The target was a probable glycine cleavage system H protein from Archaea, or possibly one domain of it. Its site centred on the strands and loop running from Val58 to Asp70, flanked by another strand and a short helix.

Target sequence: MTYEVRDNLLYTKEHEWAEIIDGEAKIGITDYAQKSLGDITYLEISVEVGDEVERGQVLGVVESVKATSDIYAPLSGKVIEINQEVIDSPEIINEDPYGKGWILRLEIKDEEEKNKLLSPKEYSDIIKED

The binder was a nanobody, numbered sequentially along its chain.

Starting sequence: QVQLQESGGGLVQAGSSLRLACAATGSTFSRYSVGWYRQAPGKQRGMVAIIYTKGLTRYADSVKGRFTISRDNAKNTVYLQMNSLKPEDTATYYCHARETVSLGHIRESEDYWGQGTQVTVSS

This is the structural model for those sequences.
């Protein structure tokens, strides 16, 4: 099985991705994560627009027919948008994890935290070892 | 192995309250999402409420505002407070525990079920 890793993103060891543009981050779970979960049946986000979150904080929960898992914040910041479409139809994450399957957006609080995220190559190396 | 023991069911009149408890042995609940499901005769088992490892809760529409799920990890117990009971709430109530696993983990979450406790609500 092959997994897509996009070159324009940064990653966590917990299989979240972050697209960073102009001090904002769009966040989702990776192709590896959604394939590992299988058919996603439920997504709930435990934060609201305007909330401050810290890197490593639980943002919500994702469930599939196989498993239940937490989703963690890749970066500290203020929540500026939550994708209601994927909450209403979580299977979108299976279909397009890097596009329509985005989960939330942050205004980044600490730009230096980018240095704690994995490059596409580093992320590819960890999922290959699995 | 996790073993689940439900308690607190009974026969009550409409408008009354009951509190169900689900106690676990064999492992701690801290790694598990825990829920209550119910099944009336001739119907499929349906979700009532779930509490996740970090405290997030989920309710069926039919019980929102009347039922509250809570967790006491020190006592390894999950509670379902059922207020304003209706005859339609009559069912066997089952505790369900599901392991929370890391994203990217290839193994399925382990699931455990209790044996059920009867709640009967008379008019």
């Amino acid at each position: 099985m092959t997994y897509e890793v996009r070159d324009n993103l940064l990653y966590t060891k917990e299989h979240e991705w972050a697209e960073i543009i102009d001090g904002e981050a769009k966040i989702g779970i990776t192709d590896y994560a959604q394939k590992s979960l299988g058919d996603i049946t439920y997504l709930e986000i435990s934060v609201e627009v305007g909330d401050e979150v810290e890197r490593g904080q639980v943002l919500g929960v994702v469930e599939s027919v196989k498993a239940t898992s937490d989703i963690y914040a890749p970066l500290s910041g203020k929540v500026i948008e939550i994708n209601q479409e994927v909450i209403d139809s979580p299977e979108i994450i299976n279909e397009d994890p890097y596009g329509k399957g985005w989960i939330l957006r942050l205004e980044i609080k600490d730009e230096e935290e980018k240095n704690k995220l994995l490059s596409p190559k580093e992320y590819s190396d960890i999922i290959k070892e699995d | 192995q996790v073993q689940l023991q439900e308690s607190g069911g009974g026969l009550v009149q409409a408008g009354s309250s009951l509190r169900l408890a689900c106690a676990a042995t064999g492992s701690t609940f801290s790694r598990y999402s825990v829920g209550w499901y119910r099944q009336a005769p001739g119907k499929q088992r349906g979700m009532v409420a779930i509490i996740y490892t970090k405290g997030l809760t989920r309710y069926a529409d039919s019980v929102k505002g009347r039922f509250t799920i809570s967790r006491d990890n020190a006592k390894n117990t999950v509670y379902l407070q059922m207020n304003s009971l209706k005859p339609e709430d009559t069912a066997t109530y089952y505790c369900h525990a599901r392991e929370t696993v890391s994203l990217g983990h290839i193994r399925e979450s382990e699931d455990y079920w209790g044996q059920g406790t009867q709640v009967t609500v008379s008019s």

All structures and binding outcomes described here were computed, and none came from an assay. At the start, the binder's CDR2 loop lay against the target's Tyr42, Val61 and Glu63, while CDR3 hydrogen-bonded along the target's backbone from Ser64 to Thr68. Each trial altered the best design so far, the incumbent, and was compared with it.

The first trial put histidine in place of Lys54, asparagine in place of Arg98, histidine in place of Val101 and tryptophan in place of Gly104. Lys54 had touched the target's Val58, while the others had hydrogen-bonded to target residues: Arg98 to Ser64, Val65 and Lys66, Val101 to Thr68 and Ser69, and Gly104 to Tyr32. The variant was predicted to be strongly affinity-lowering. No reliable pose emerged, and no single swap could be blamed.

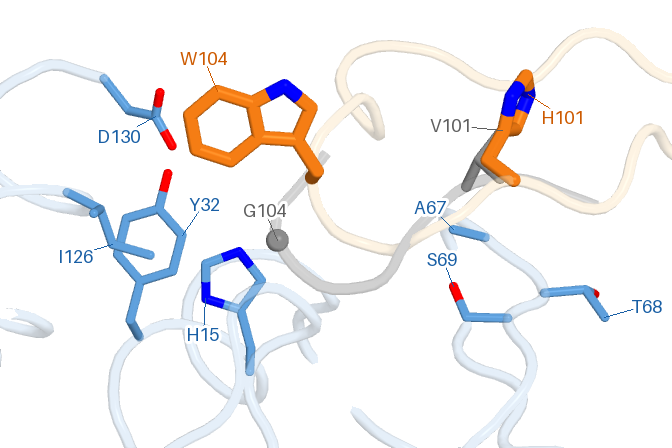
Tryptophan at 104 and histidine at 101, overlaid on the earlier pose near target His15, Tyr32 and Thr68, with old side chains gray, new ones orange and target residues blue. Throughout, dashed lines are the polar contacts of just the one model drawn; the text follows the consensus of the predictions, so the two can differ.

Next came tyrosine in place of Ser109, which had hydrogen-bonded to the backbone of target Lys66 and Thr68. The binder was now expected to bind less readily. Tyrosine merely grazed Lys66 and both bonds disappeared, suggesting that the ring was too bulky for this close approach.

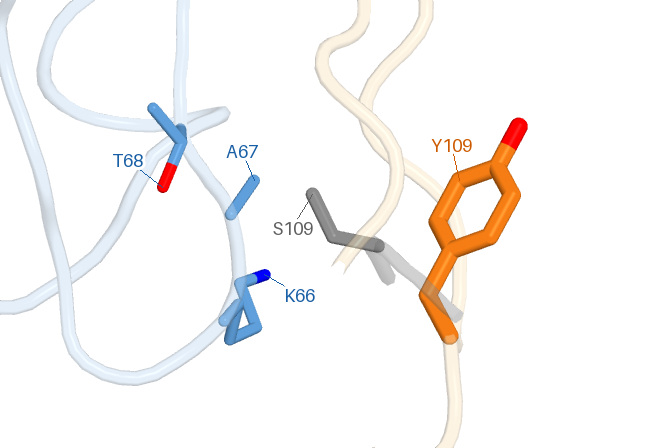
Tyrosine in place of Ser109, beside target Lys66, Ala67 and Thr68.

The third trial introduced methionine in place of Val34, isoleucine in place of Leu56, valine in place of Ile106 and proline in place of Glu110. Leu56 had rested on the target's Glu44, Ser46 and Val61, Ile106 had brushed its Lys66, and the other two had no stable contact. The predicted effect on affinity was beneficial, and this became the incumbent. Ile56 added target Gly60 to its contacts and Val106 met target Ser36. Closer packing may have helped, but the swaps' contributions could not be separated.

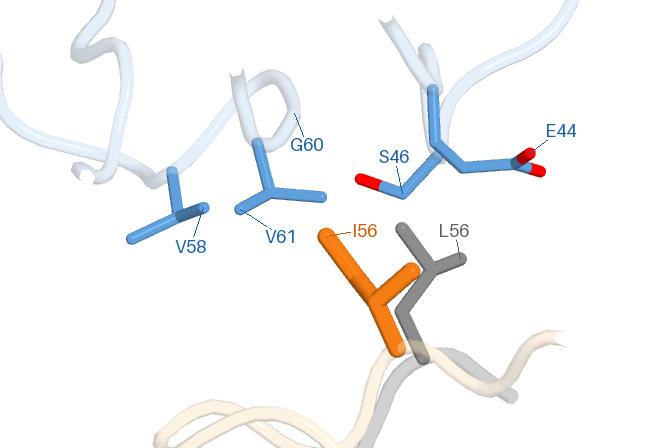
Isoleucine in place of Leu56, with target Glu44, Ser46, Gly60 and Val61.

Arginine in place of Thr100 came with serine in place of Gly104 and aspartate in place of Glu108. Thr100 had lain against target Ser69 and Glu108 against target Lys66, while Gly104 only skimmed the surface around Tyr32. The variant showed much poorer predicted binding. It had no dependable pose; crowding by the long arginine was one possible cause.

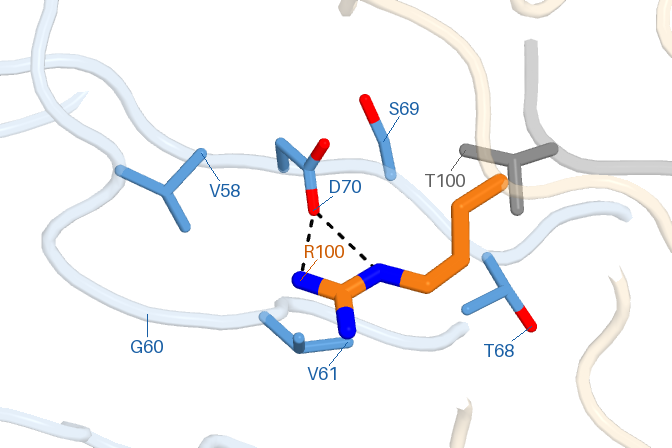
Arginine in place of Thr100, near target Thr68, Ser69 and Asp70.

The fifth trial placed alanine in place of Lys54, the CDR2 residue resting on target Val58. Modelled engagement of the target intensified, and the swap was carried forward. Alanine kept that contact, the binder's Thr53 gained a hydrogen bond to target Asp70, and its Arg98 formed a salt bridge with target Glu63. A methyl group apparently sufficed against valine, and removing the long, charged chain may have let the loop settle.

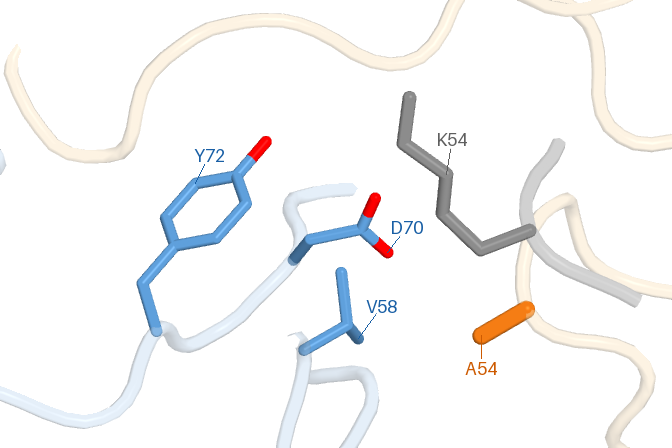
Alanine in place of Lys54, with target Val58, Asp70 and Tyr72.

The sixth trial combined aspartate in place of Tyr52, lysine in place of Arg98, methionine in place of Ser102 and arginine in place of Ser109. Tyr52 had touched target Tyr42, Val61 and Thr68 and, like Arg98, bonded to Glu63. Ser102 had grazed target Ser69, and Ser109 had held the target's backbone. The variant was predicted to be sharply affinity-lowering. No credible complex formed. Aspartate facing Glu63 could have been repulsive, although the other swaps clouded that reading.

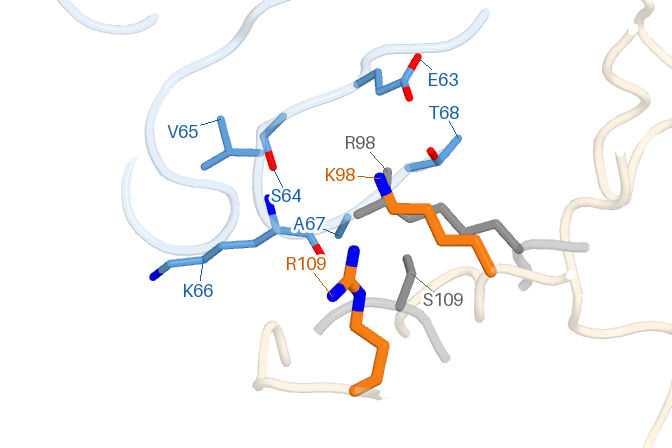
Lysine at 98 and arginine at 109, along target Glu63 to Thr68.

Alanine was then tried in place of Gly104, whose backbone had bonded to target Tyr32. The binder was expected to bind about as before, so the incumbent stayed. Alanine touched target Glu14 and bonded through its backbone to His15, while the binder's Leu103 lost some contacts and gained another. The loop seemed to have traded one arrangement for an equivalent.

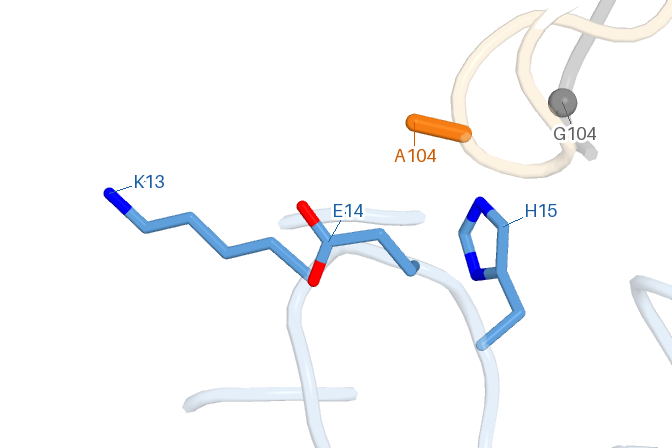
Alanine in place of Gly104 near target Glu14 and His15, with the old binder overlaid on the new pose.

The eighth trial restored leucine in place of Ile56 and put lysine in place of both Gly104 and Ser109. These had respectively covered the target patch around Val61, bonded to Tyr32, and bonded to Lys66 and Thr68. The computed effect on affinity was severely detrimental. Leucine kept all of isoleucine's contacts, but Lys104 lost the bond to Tyr32, touching target His15 instead, and Lys109 made no lasting contact. The lysines were therefore the likelier culprits.

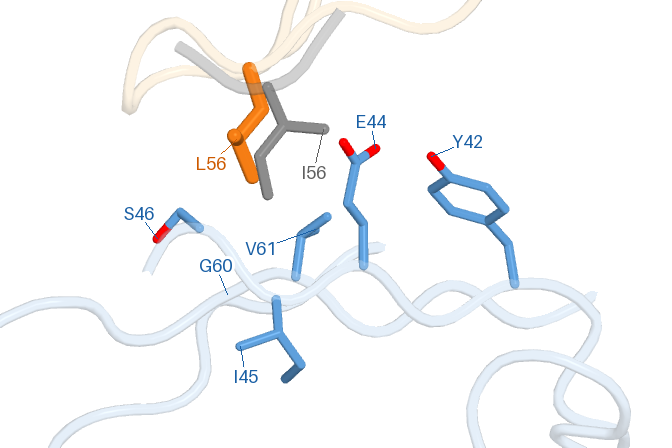
Leucine in place of Ile56, with target Glu44, Ser46, Gly60 and Val61.

The ninth trial brought proline in place of Tyr52, serine in place of Val101, lysine in place of Leu103 and aspartate in place of Glu108. Tyr52 had bonded to target Glu63, Val101 to Thr68 and Ser69, and Glu108 had touched Lys66. Leu103 had nestled among target residues including His15, Ile29 and Leu37. The variant showed far poorer modelled binding. Its placement was uncertain; a charge in leucine's largely hydrophobic niche was one plausible cost.

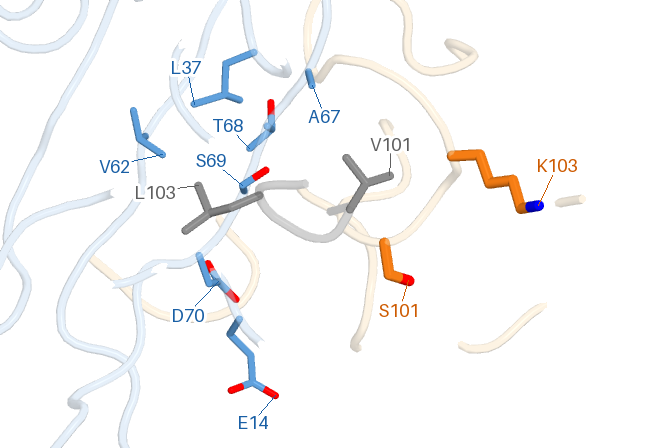
Lysine at 103 and serine at 101, overlaid on the earlier pose near target Leu37, Val62 and Ser69.

Histidine was next tested in place of Tyr52, whose ring had spanned target Tyr42, Val61, Glu63 and Thr68. Predicted engagement waned. Histidine kept the hydrogen bond to Glu63 but no longer reached Tyr42 or Thr68, and the binder's Arg98 lost its salt bridge and backbone bonds. The larger ring evidently mattered beyond its hydrogen bond.

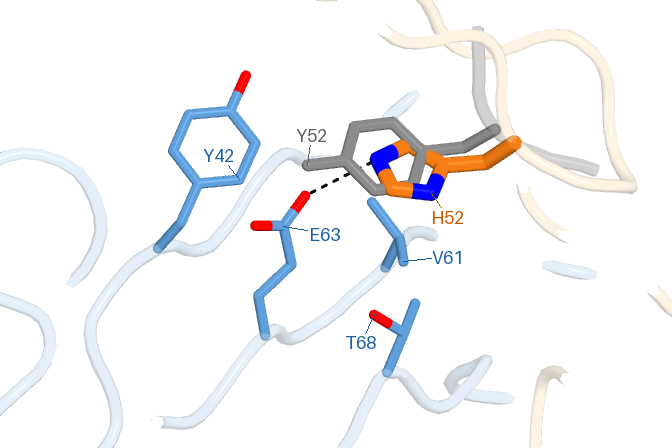
Histidine in place of Tyr52, with target Tyr42, Val61, Glu63 and Thr68.

The eleventh trial put leucine in place of Thr57, which had only brushed target Tyr42. The variant was predicted to be roughly affinity-preserving and was not adopted. Leucine was equally remote, so its added hydrophobic surface probably had nothing to meet.

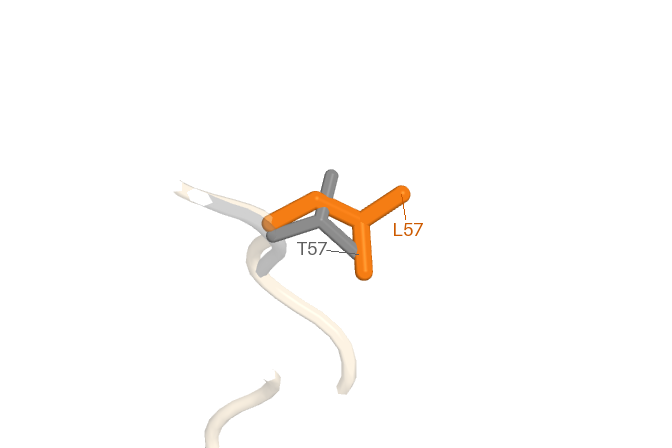
Leucine in place of Thr57, with no target residue near enough to draw.

Glutamine followed in place of His105, a CDR3 residue that had skimmed target Ser36. The binder was expected to bind much as it had, and the incumbent stood. Glutamine made the same faint contact, consistent with a peripheral position.

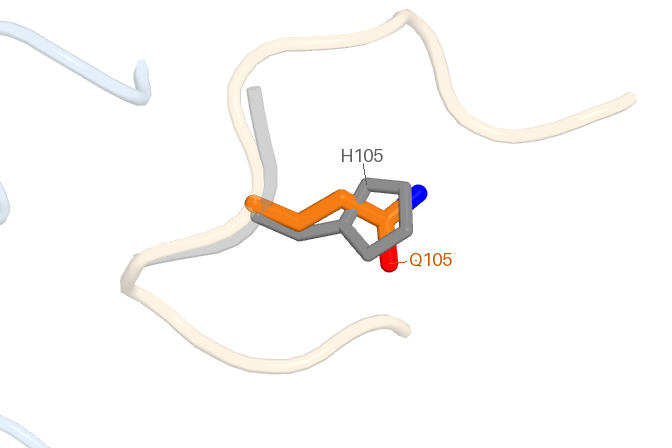
Glutamine in place of His105, with no target residue within drawing range.

The thirteenth trial joined asparagine in place of Tyr52, glycine in place of Thr57, leucine in place of Arg98 and isoleucine in place of Leu103. Tyr52 and Arg98 had both held target Glu63, Thr57 had grazed Tyr42, and Leu103 had occupied the niche by Ile29 and Leu37. The predicted effect on affinity was heavily detrimental. No trustworthy pose remained, perhaps because both of those partners of Glu63 were replaced at once.

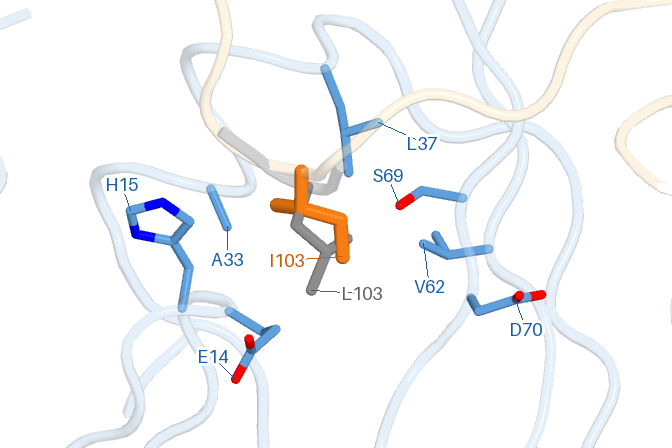
Isoleucine in place of Leu103, near target His15, Ala33 and Leu37.

Another trial set tryptophan in place of Arg58, asparagine in place of Thr100, glutamine in place of Val101 and tyrosine in place of Val106. Arg58 had touched target Tyr42 and formed a salt bridge with Glu63, Thr100 and Val101 had met Ser69, and Val106 had lightly touched Tyr32, Ser36 and Lys66. The variant showed much weaker computed binding. Without a reliable pose, the lost salt bridge and the added bulk both remained suspects.

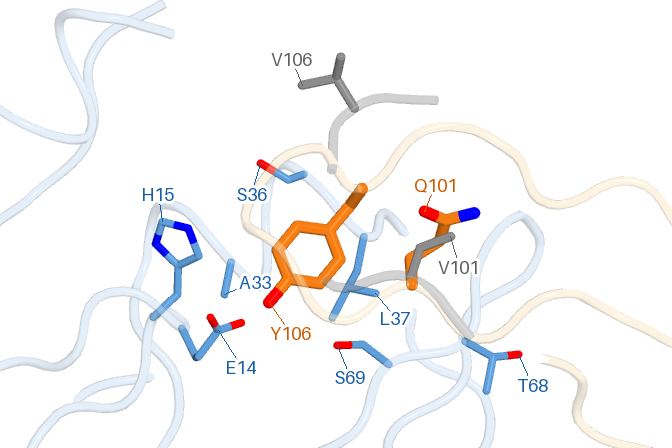
Glutamine at 101 and tyrosine at 106, near target Ser36, Leu37, Thr68 and Ser69.

The fifteenth trial put tyrosine in place of Arg98, which had paired with target Glu63, touched Ala67 and bonded to the backbone of Val65 and Lys66. Modelled engagement waned steeply. Tyrosine touched and hydrogen-bonded to target Thr68 instead, and the binder's Ser109 lost its backbone bond to Lys66. A neutral ring presumably could not replace a charged group able to donate several hydrogen bonds at once.

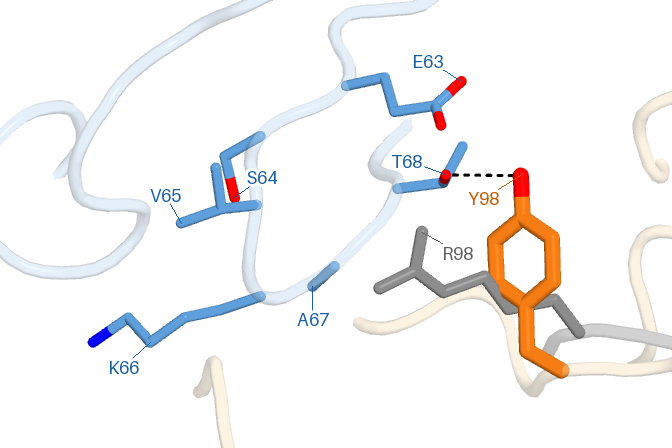
Tyrosine in place of Arg98, along target Glu63 to Thr68.

The sixteenth trial used glycine in place of Thr28, alanine in place of Ser33 and glutamate in place of Asp111. Ser33 had grazed target Thr68, and the others had no persistent contact. The variant was predicted to be affinity-enhancing and became the incumbent. The contacts at these positions were unchanged and did not explain the gain.

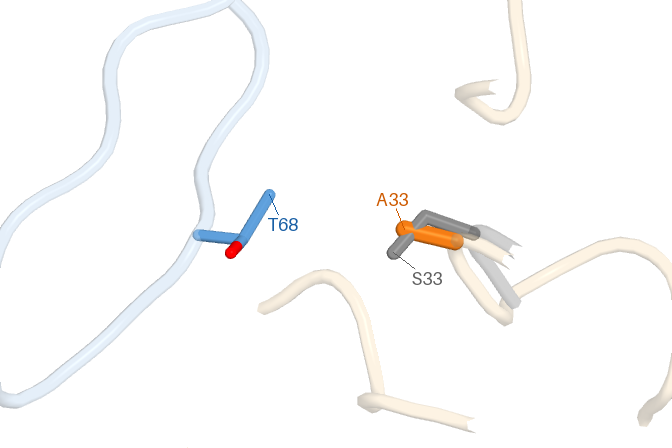
Alanine in place of Ser33, beside target Thr68.

That design was the best overall, with a confidently modelled interface and far better predicted binding than the starting nanobody. It carried Gly28, Ala33, Met34, Ala54, Ile56, Val106, Pro110 and Glu111.

Final sequence: QVQLQESGGGLVQAGSSLRLACAATGSGFSRYAMGWYRQAPGKQRGMVAIIYTAGITRYADSVKGRFTISRDNAKNTVYLQMNSLKPEDTATYYCHARETVSLGHVRESPEYWGQGTQVTVSS

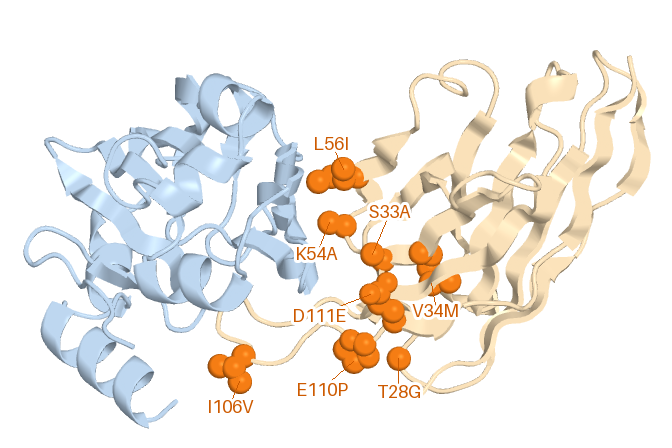
The final complex, target pale blue and binder pale orange, with side chains that differ from the start as orange spheres.

The predictions favored a binder that surrounded target Glu63 with a full tyrosine ring at 52 and arginines at 58 and 98, the latter also gripping the backbone of the target's loop. They favored alanine at 54 against target Val58, a branched hydrophobic residue at 56 over target Val61, and a small serine at 109 against the target's backbone. The binder's Arg58, Val101 with its backbone bonds, and Leu103 in its hydrophobic niche were retained, though never tested alone. Position 104 accepted glycine or alanine, and 57 and 105 each tolerated a swap. The changes to avoid were a smaller ring at 52, loss of arginine at 98 and bulk at 109.